Mutating a minibinder against a Sphingomonas Lrp/AsnC regulator

The target is an Lrp/AsnC family transcriptional regulator from Sphingomonas.

Target sequence: MRRIGDLDSKDREILALLEADARRSVSDIGRVTGLSAPTVTERIARLRDIGVIRRFATQIDYAKVGLPTGAIIEFKPHQNRDAKAYEFVCGREEVRDIYLVTGSAMMVLIVRVADNVLLNELLVQLTQFGETRTSVILNTIEEWRPVFARESAGREDEAKI

Starting binder sequence: DDAKKRKVVRIFLERMKYDVREMRRSKEEGDAERLEEIFEEARQFYEDNIEYMREVNRELGGGPLEEFKELYEEAKEILEEFRQ

Predicted complex (target, then binder):
């Protein structure tokens, strides 16, 4: 597996542009980076092949699609219930993210639901498999912060939308 | 249903992979207490879940069972090498 140290300056520039707008065309990326369209295509394909680009996705505003209630749930399965607990969690659409965290077989779950009633129903079900500690998300201040240089903001004004 | 079991198996493998990586780091740093602690957690996790892995292997086949066993063997090797 390659490391960030194997990325050249053009790779990093391509990644910055895609992080700002994943729908940016290969031609437009080429214009900004000084690379030919075939070269940009080849570099993107390589970045996907080595796993630097995992997938292209759309970020959705949960509140605007009827899921305004968010929570962070620290979930510690009961001893000898790991498989059942994991099966339950993996099967719940309310669970947006699952993190396996250090120190014990503890999980951190990010959930989105329509309201507090549904949140409570999920929590009741989780307590059959383990202990929970829940923090309700009051507001999302920042998420999906770009990894690569933000200096492309001036170039974004030049790029066609 | 099968997709759910595949996710659970992946979680188990990622847990063991993480434990092995942390054991290697602890060995490199000479942190015996941390190394032993991580191994004990990995051993317990392996013993608690090896039967689930065998059951899924019988139902779905594939390499995950062997990978799980190999990761545990690797954990044991790291501990052995450290204790020389």
């Amino acid at each position: 597996m390659r490391r960030i140290g194997d990325l050249d300056s053009k790779d990093r520039e391509i990644l910055a542009l895609l992080e700002a707008d994943a729908r940016r065309s290969v031609s437009d990326i080429g214009r900004v980076t000084g690379l030919s369209a075939p070269t940009v295509t080849e570099r993107i394909a390589r970045l996907r092949d080595i796993g630097v680009i995992r997938r292209f996705a759309t970020q959705i505003d949960y509140a605007k699609v009827g899921l305004p209630t968010g929570a962070i749930i620290e979930f510690k399965p009961h001893q000898n219930r790991d498989a059942k607990a994991y099966e339950f969690v993996c099967g719940r659409e309310e669970v947006r993210d699952i993190y396996l965290v250090t120190g014990s077989a503890m999980m951190v779950l990010i959930v989105r639901v329509a309201d507090n009633v549904l949140l409570n129903e999920l929590l009741v079900q989780l307590t059959q498999f383990g202990e929970t500690r829940t923090s309700v998300i009051l507001n999302t201040i920042e998420e999906w912060r770009p990894v690569f240089a933000r200096e492309s903001a001036g170039r974004e004004d030049e790029a066609k939308i | 249903d099968d997709a759910k079991k595949r996710k659970v198996v992946r979680i188990f493998l990622e847990r063991m992979k993480y434990d092995v990586r942390e054991m290697r780091r602890s060995k490199e740093e000479g942190d015996a207490e941390r190394l032993e602690e991580i191994f004990e957690e990995a051993r317990q996790f392996y013993e608690d879940n090896i039967e689930y892995m065998r059951e899924v292997n019988r139902e779905l086949g594939g390499g995950p069972l062997e990978e799980f066993k190999e990761l545990y063997e690797e954990a044991k090797e790291i501990l052995e090498e450290f204790r020389q």

All structures here are computed models, and the binding outcomes drawn from them are predictions, not measurements.

1. Q: What do the binder mutations I11A and Y52F do to binding? A: They are predicted to weaken it. In the starting design, binder I11 rests against target Y86, while binder Y52 touches target A83 and E87 and hydrogen-bonds to the latter. The variant cannot be placed reliably on the target, so lost nonpolar bulk and the missing hydroxyl are only possible causes. The starting design remains the parent, the best design so far and the basis for the next round.

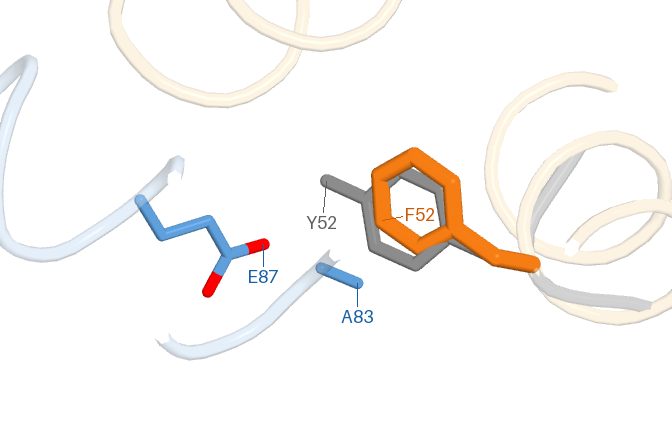
Y52F, with the variant laid onto the starting pose, showing the old side chain in gray, the new one in orange and target A83 and E87 in blue. Here and below, any dashes link polar atoms that lie close in one sampled model; the text goes by what most predictions agree on, which may be fewer bonds.

2. Q: How is the thermodynamic favourability of binding affected by K4I? A: It is predicted to go up. On the binder's first helix, K4 touches only target E87, whereas I4 also reaches C90 and G91 along the same target helix. A branched nonpolar side chain probably covers these small residues better than lysine does. Binder Q44 also gains contact with target Q79. K4I is carried forward.

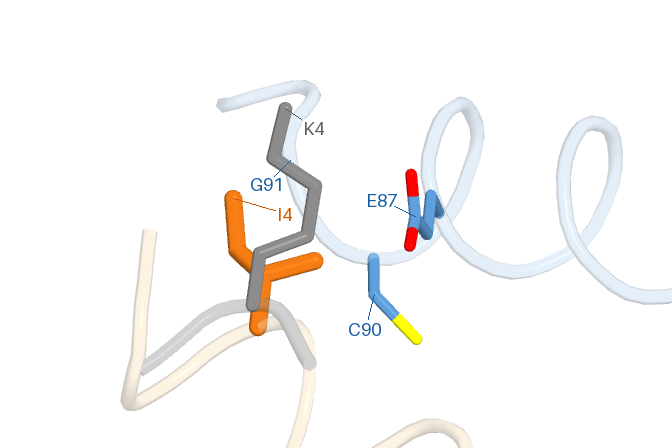
K4I beside target E87, C90 and G91.

3. Q: So if I introduce I4Q, does binding go down? A: Yes, predicted binding drops. Glutamine keeps the contact with target G91 but gives up E87 and C90, which supports the idea that this patch prefers a hydrophobic partner. The parent keeps I4.

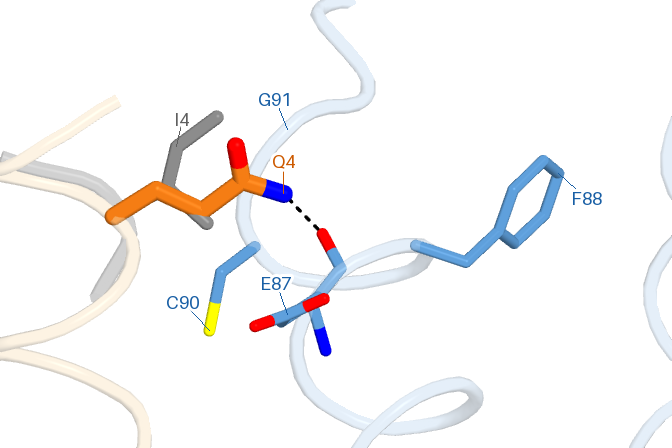
I4Q beside target E87, F88, C90 and G91.

4. Q: What does N49I do to binding? A: Nothing notable; predicted binding holds steady. N49, on the binder's second helix, hydrogen-bonds to target D82, which isoleucine only grazes. Binder Q44 and F45 lose target Q79 and D82 respectively, while binder V8 gains target C90 and binder I11 gains target L100. These shifts may offset each other. The parent is unchanged.

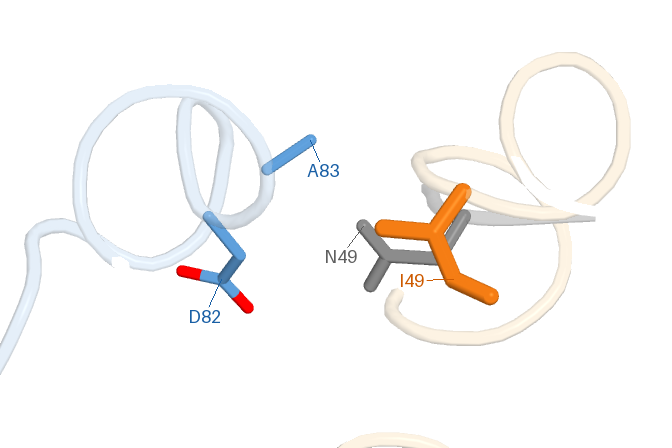
N49I beside target D82 and A83.

5. Q: How is the thermodynamic favourability of binding affected by K7R? A: It is essentially unaffected in the model. Both side chains lie against target C90 from the binder's first helix, and arginine adds a hydrogen bond to that residue's backbone. The bond may gain little over the bonds to water that it replaces. The parent keeps K7.

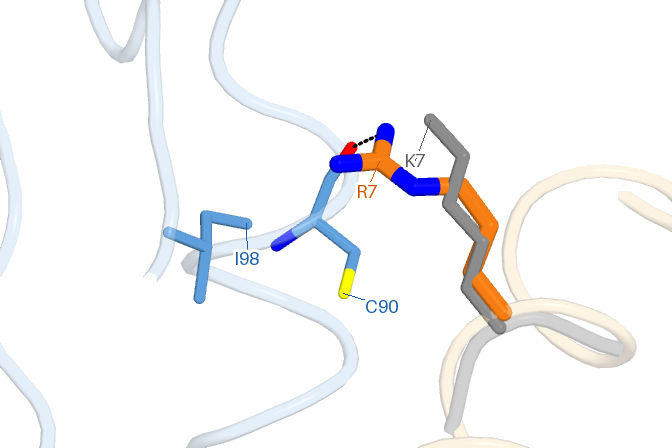
K7R beside target C90 and I98.

6. Q: So if I introduce Y18W and Q44M, does binding go down? A: No, it is predicted to hold steady. On the binder's first helix, tryptophan meets target loop residue T102 as tyrosine does, so the larger ring finds no new partner. On the second helix, methionine only brushes target Q79, where glutamine sits closer. Neither mutation is kept.

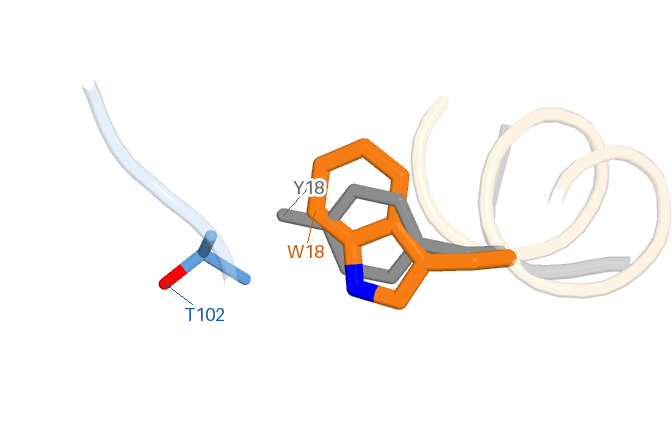
Y18W beside target T102.

7. Q: What do F12V and F45W do to binding? A: They weaken it in the model. F12, on the binder's first helix, spans target D82, A83 and Y86, but the shorter valine scarcely reaches Y86. On the second helix, W45 keeps the contact of F45 with target D82 and adds Y86, while binder N49 loses its hydrogen bond to D82. Extra bulk at 45 apparently cannot replace coverage at 12, though either mutation could be responsible. The parent stands.

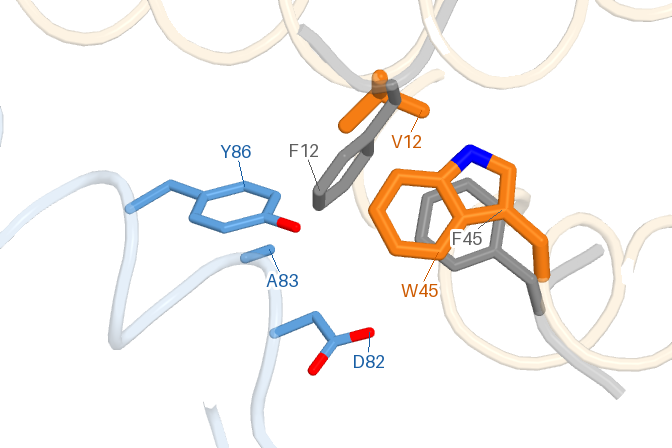
F12V and F45W beside target D82, A83 and Y86.

8. Q: How is the thermodynamic favourability of binding affected by I4S and V8F? A: It is predicted to fall sharply. In the parent, binder I4 covers target E87, C90 and G91, and V8, one helical turn along, sits against target Y86 and E87. The variant has no dependable modelled placement, so its contacts are unknown. Serine may be too small and polar, phenylalanine too bulky, or both. The pair is discarded.

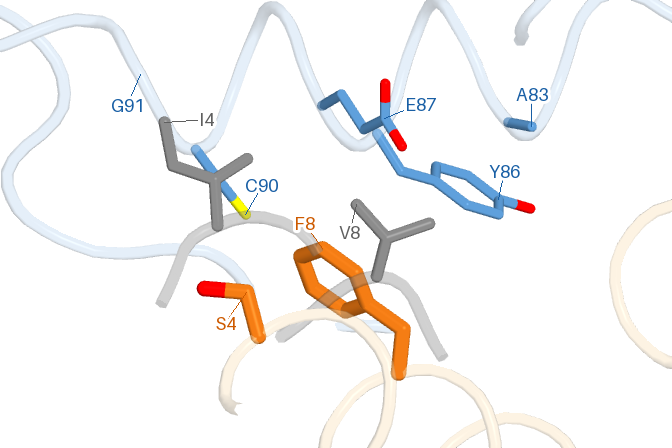
I4S and V8F beside target A83, Y86, E87, C90 and G91.

9. Q: So if I introduce R15K and Y18I, does binding go down? A: No, predicted binding stays about level. Both positions on the binder's first helix change partners: 15 moves from target A105 to M106, and 18 from target T102 to L100. Binder I11 and E14 also pick up target L100, and binder F45 reaches target Y86. This region seems to accept several arrangements about equally. The parent is retained.

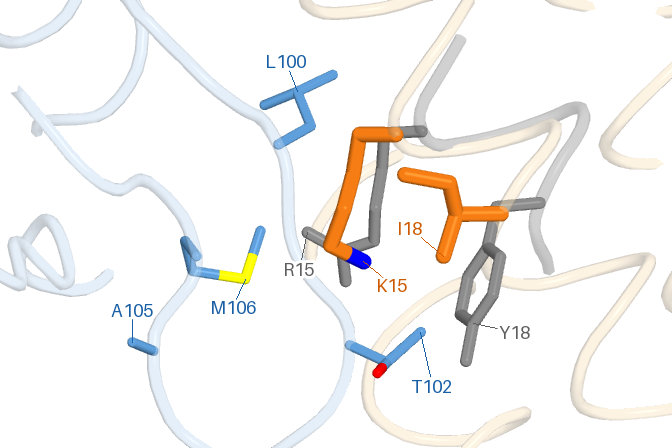
R15K and Y18I beside target L100, T102, A105 and M106.

10. Q: What do F12H and F45N do to binding? A: They are expected to weaken it. Binder H12 still touches target A83 and Y86 but leaves D82, and N45 has no lasting contact where F45 meets D82. Binder N49 loses its hydrogen bond to D82 and binder Y52 leaves A83, although binder R15 gains target L100. Replacing both phenylalanines with smaller, polar residues probably loosens the packing on the target helix. Neither mutation is carried forward.

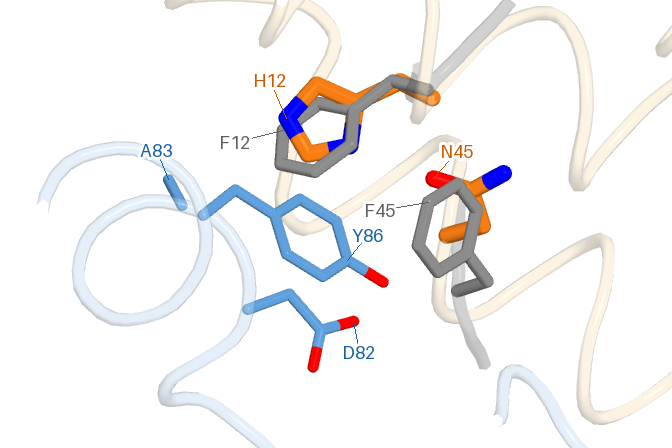
F12H and F45N beside target D82, A83 and Y86.

11. Q: How is the thermodynamic favourability of binding affected by D2E? A: It rises in the model. Position 2 lies at the start of the binder's first helix, where neither side chain makes lasting contact with the target. Farther along, binder R15 gains a salt bridge to target D82. That may contribute, but the contacts do not explain how D2E would bring it about. D2E joins K4I in the parent.

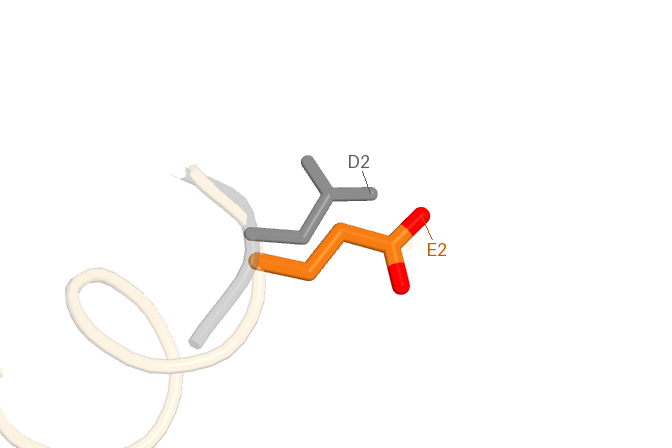
D2E, with no target residue near enough to be drawn.

12. Q: So if I introduce F12Y and E14R, does binding go down? A: Yes, predicted binding drops steeply. Binder Y12 stays against target Y86 and hydrogen-bonds to the backbone of A83, but lacks phenylalanine's packing against D82 and A83. Binder E14 grazes target L100, whereas R14 has no stable partner. Binder R15 and F45 lose their interactions with D82, while binder K5 gains contact with target E87. The added hydroxyl may fit poorly here, though E14R could share the blame. The parent stays.

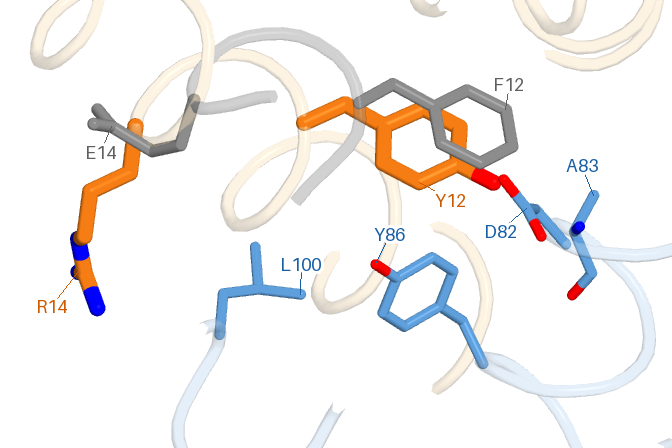
F12Y and E14R beside target D82, A83, Y86 and L100.

13. Q: What do D48N and Y52A do to binding? A: They weaken predicted binding. On the binder's second helix, D48 rests against target N80, close to the like-charged D82. Asparagine removes that charge but only skims target Q79 and N80. Alanine at 52 just reaches target A83 and forfeits tyrosine's packing and hydrogen bond with E87. Binder F12 and R15 also lose their interactions with D82. Losing the tyrosine plausibly outweighs any relief of repulsion, but the effects are not separated. Both mutations are dropped.

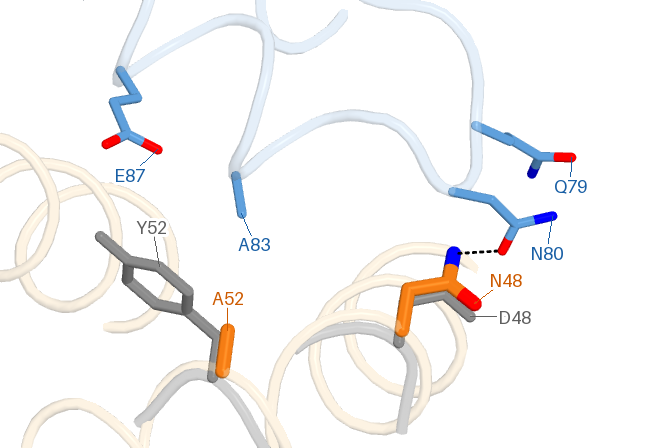
D48N and Y52A beside target Q79, N80, A83 and E87.

14. Q: How is the thermodynamic favourability of binding affected by K7E and F12Y? A: It goes far down in the model. Binder E7 touches target C90 as lysine does. Binder Y12 keeps target A83 and Y86 but not D82, and the salt bridge from binder R15 to D82 disappears. A second large loss involving F12Y casts suspicion on tyrosine, although K7E also brings negative charge toward an acidic target helix. The parent is unchanged.

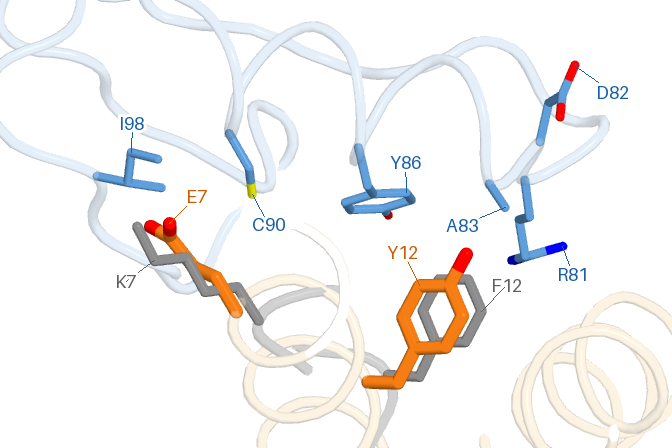
K7E and F12Y beside target D82, A83, Y86 and C90.

15. Q: So if I introduce F12P, does binding go down? A: Yes, it is predicted to drop. Proline retains target Y86 but loses D82 and A83. Binder I4 leaves target E87 and binder R15 loses its salt bridge, while binder V8 gains target C90. Proline is short and lacks the backbone NH that a helix relies on, so it probably both reduces coverage and distorts the first helix. It is not kept.

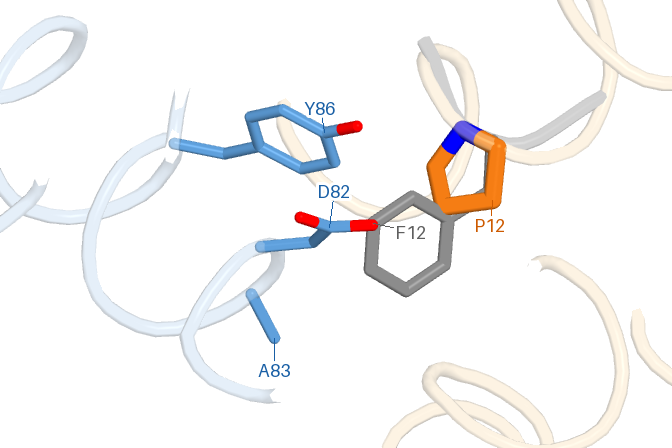
F12P beside target D82, A83 and Y86.

16. Q: What does D48E do to binding? A: It weakens modelled binding. The longer side chain still meets target N80, and its charge no longer sits close to target D82. However, binder F12 loses contact with D82, and binder R15 loses its salt bridge to it. The extra length may unsettle nearby packing by more than the eased repulsion is worth. The parent keeps D48.

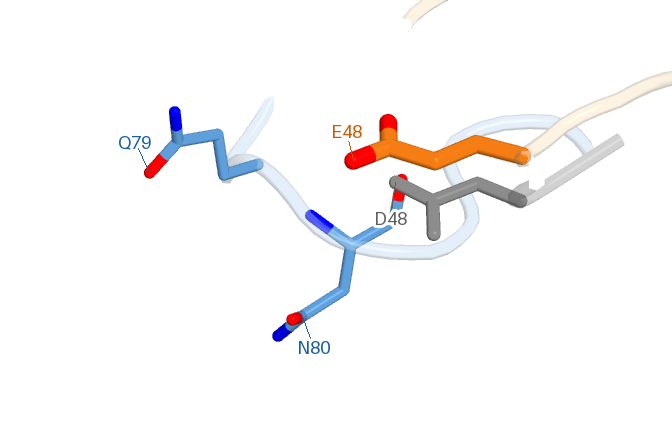
D48E beside target Q79 and N80.

17. Q: How is the thermodynamic favourability of binding affected by F12M and E59R? A: It is computed to go up. Binder M12 holds target A83 and Y86 while giving up D82. Position 59, on the binder's second helix, has no lasting target contact before or after. Binder K5 gains a salt bridge to target E87, and binder R15 loses its bridge to D82, which therefore seems dispensable. Flexible, nonpolar methionine may fit well, and R59 may complement the acidic site from a distance, but neither can be credited alone. Both enter the parent.

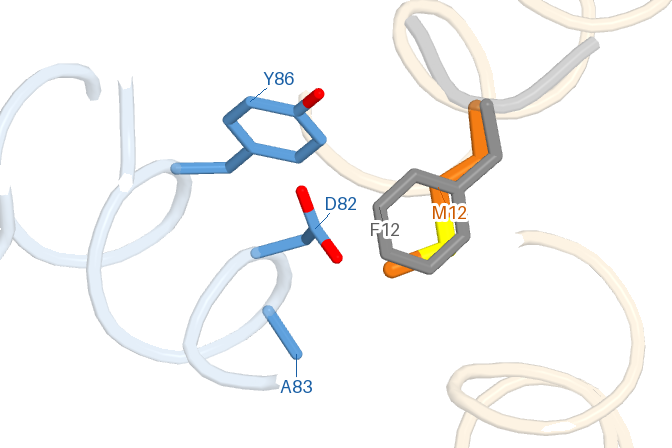
F12M beside target D82, A83 and Y86.

18. Q: So if I introduce Y18R, does binding go down? A: No, it holds steady in the model. Arginine trades tyrosine's contact with target T102 for hydrogen bonds to the backbone of target V101 and G103 and packing against A105. Binder I11 also gains target M107. The cost of stripping water from a charged side chain may cancel these gains. The parent keeps Y18.

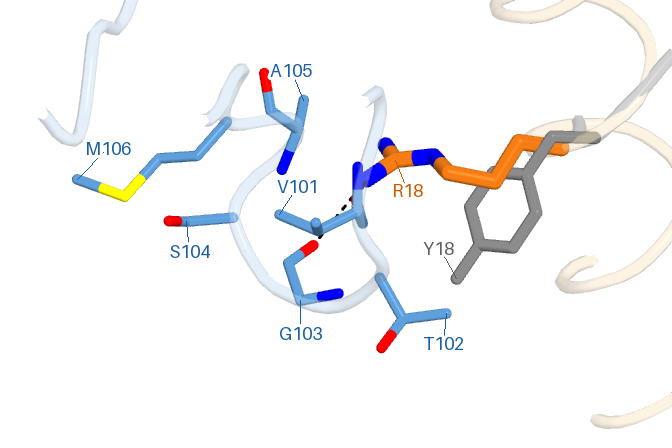
Y18R beside target V101, T102, G103 and A105.

The best design overall comes from round 17 and carries D2E, K4I, F12M and E59R. It is predicted to bind far better than the starting design, and its interface is modelled with confidence.

Final binder sequence: DEAIKRKVVRIMLERMKYDVREMRRSKEEGDAERLEEIFEEARQFYEDNIEYMREVNRRLGGGPLEEFKELYEEAKEILEEFRQ

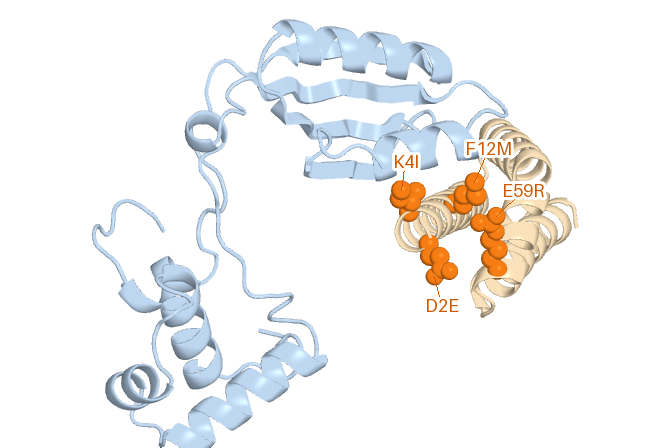
The whole final complex, with the target in pale blue, the binder in pale orange and the side chains that differ from the start as orange spheres.

The predictions favour a binder that lays nonpolar side chains along the target helix from D82 to G91. The clearest case is binder position 4, where isoleucine covers target E87, C90 and G91 and outperforms both lysine and glutamine. Binder V8, I11 and M12 gather around target Y86, and position 12 appears to need a sizeable hydrophobic residue such as methionine or phenylalanine.

Around that core, the favoured design has binder F45 against target D82 and Y86, and supplies partners for the target's acids: binder Y52 and K5 for E87, and binder N49 for D82, though N49 can be replaced at little predicted cost. Binder positions 7, 15, 18 and 44 tolerate some substitutions, and added hydrogen bonds from 7 or 18 bring no clear gain. Binder E2 and R59 belong to the best design, but no direct contact explains their role.

The predictions argue against glutamine at binder position 4, proline at 12 and glutamate at 48, each tested alone. With less certainty, because they come in pairs, they also disfavour tyrosine, histidine or valine at 12, serine at 4 together with phenylalanine at 8, and trimming I11 or Y52.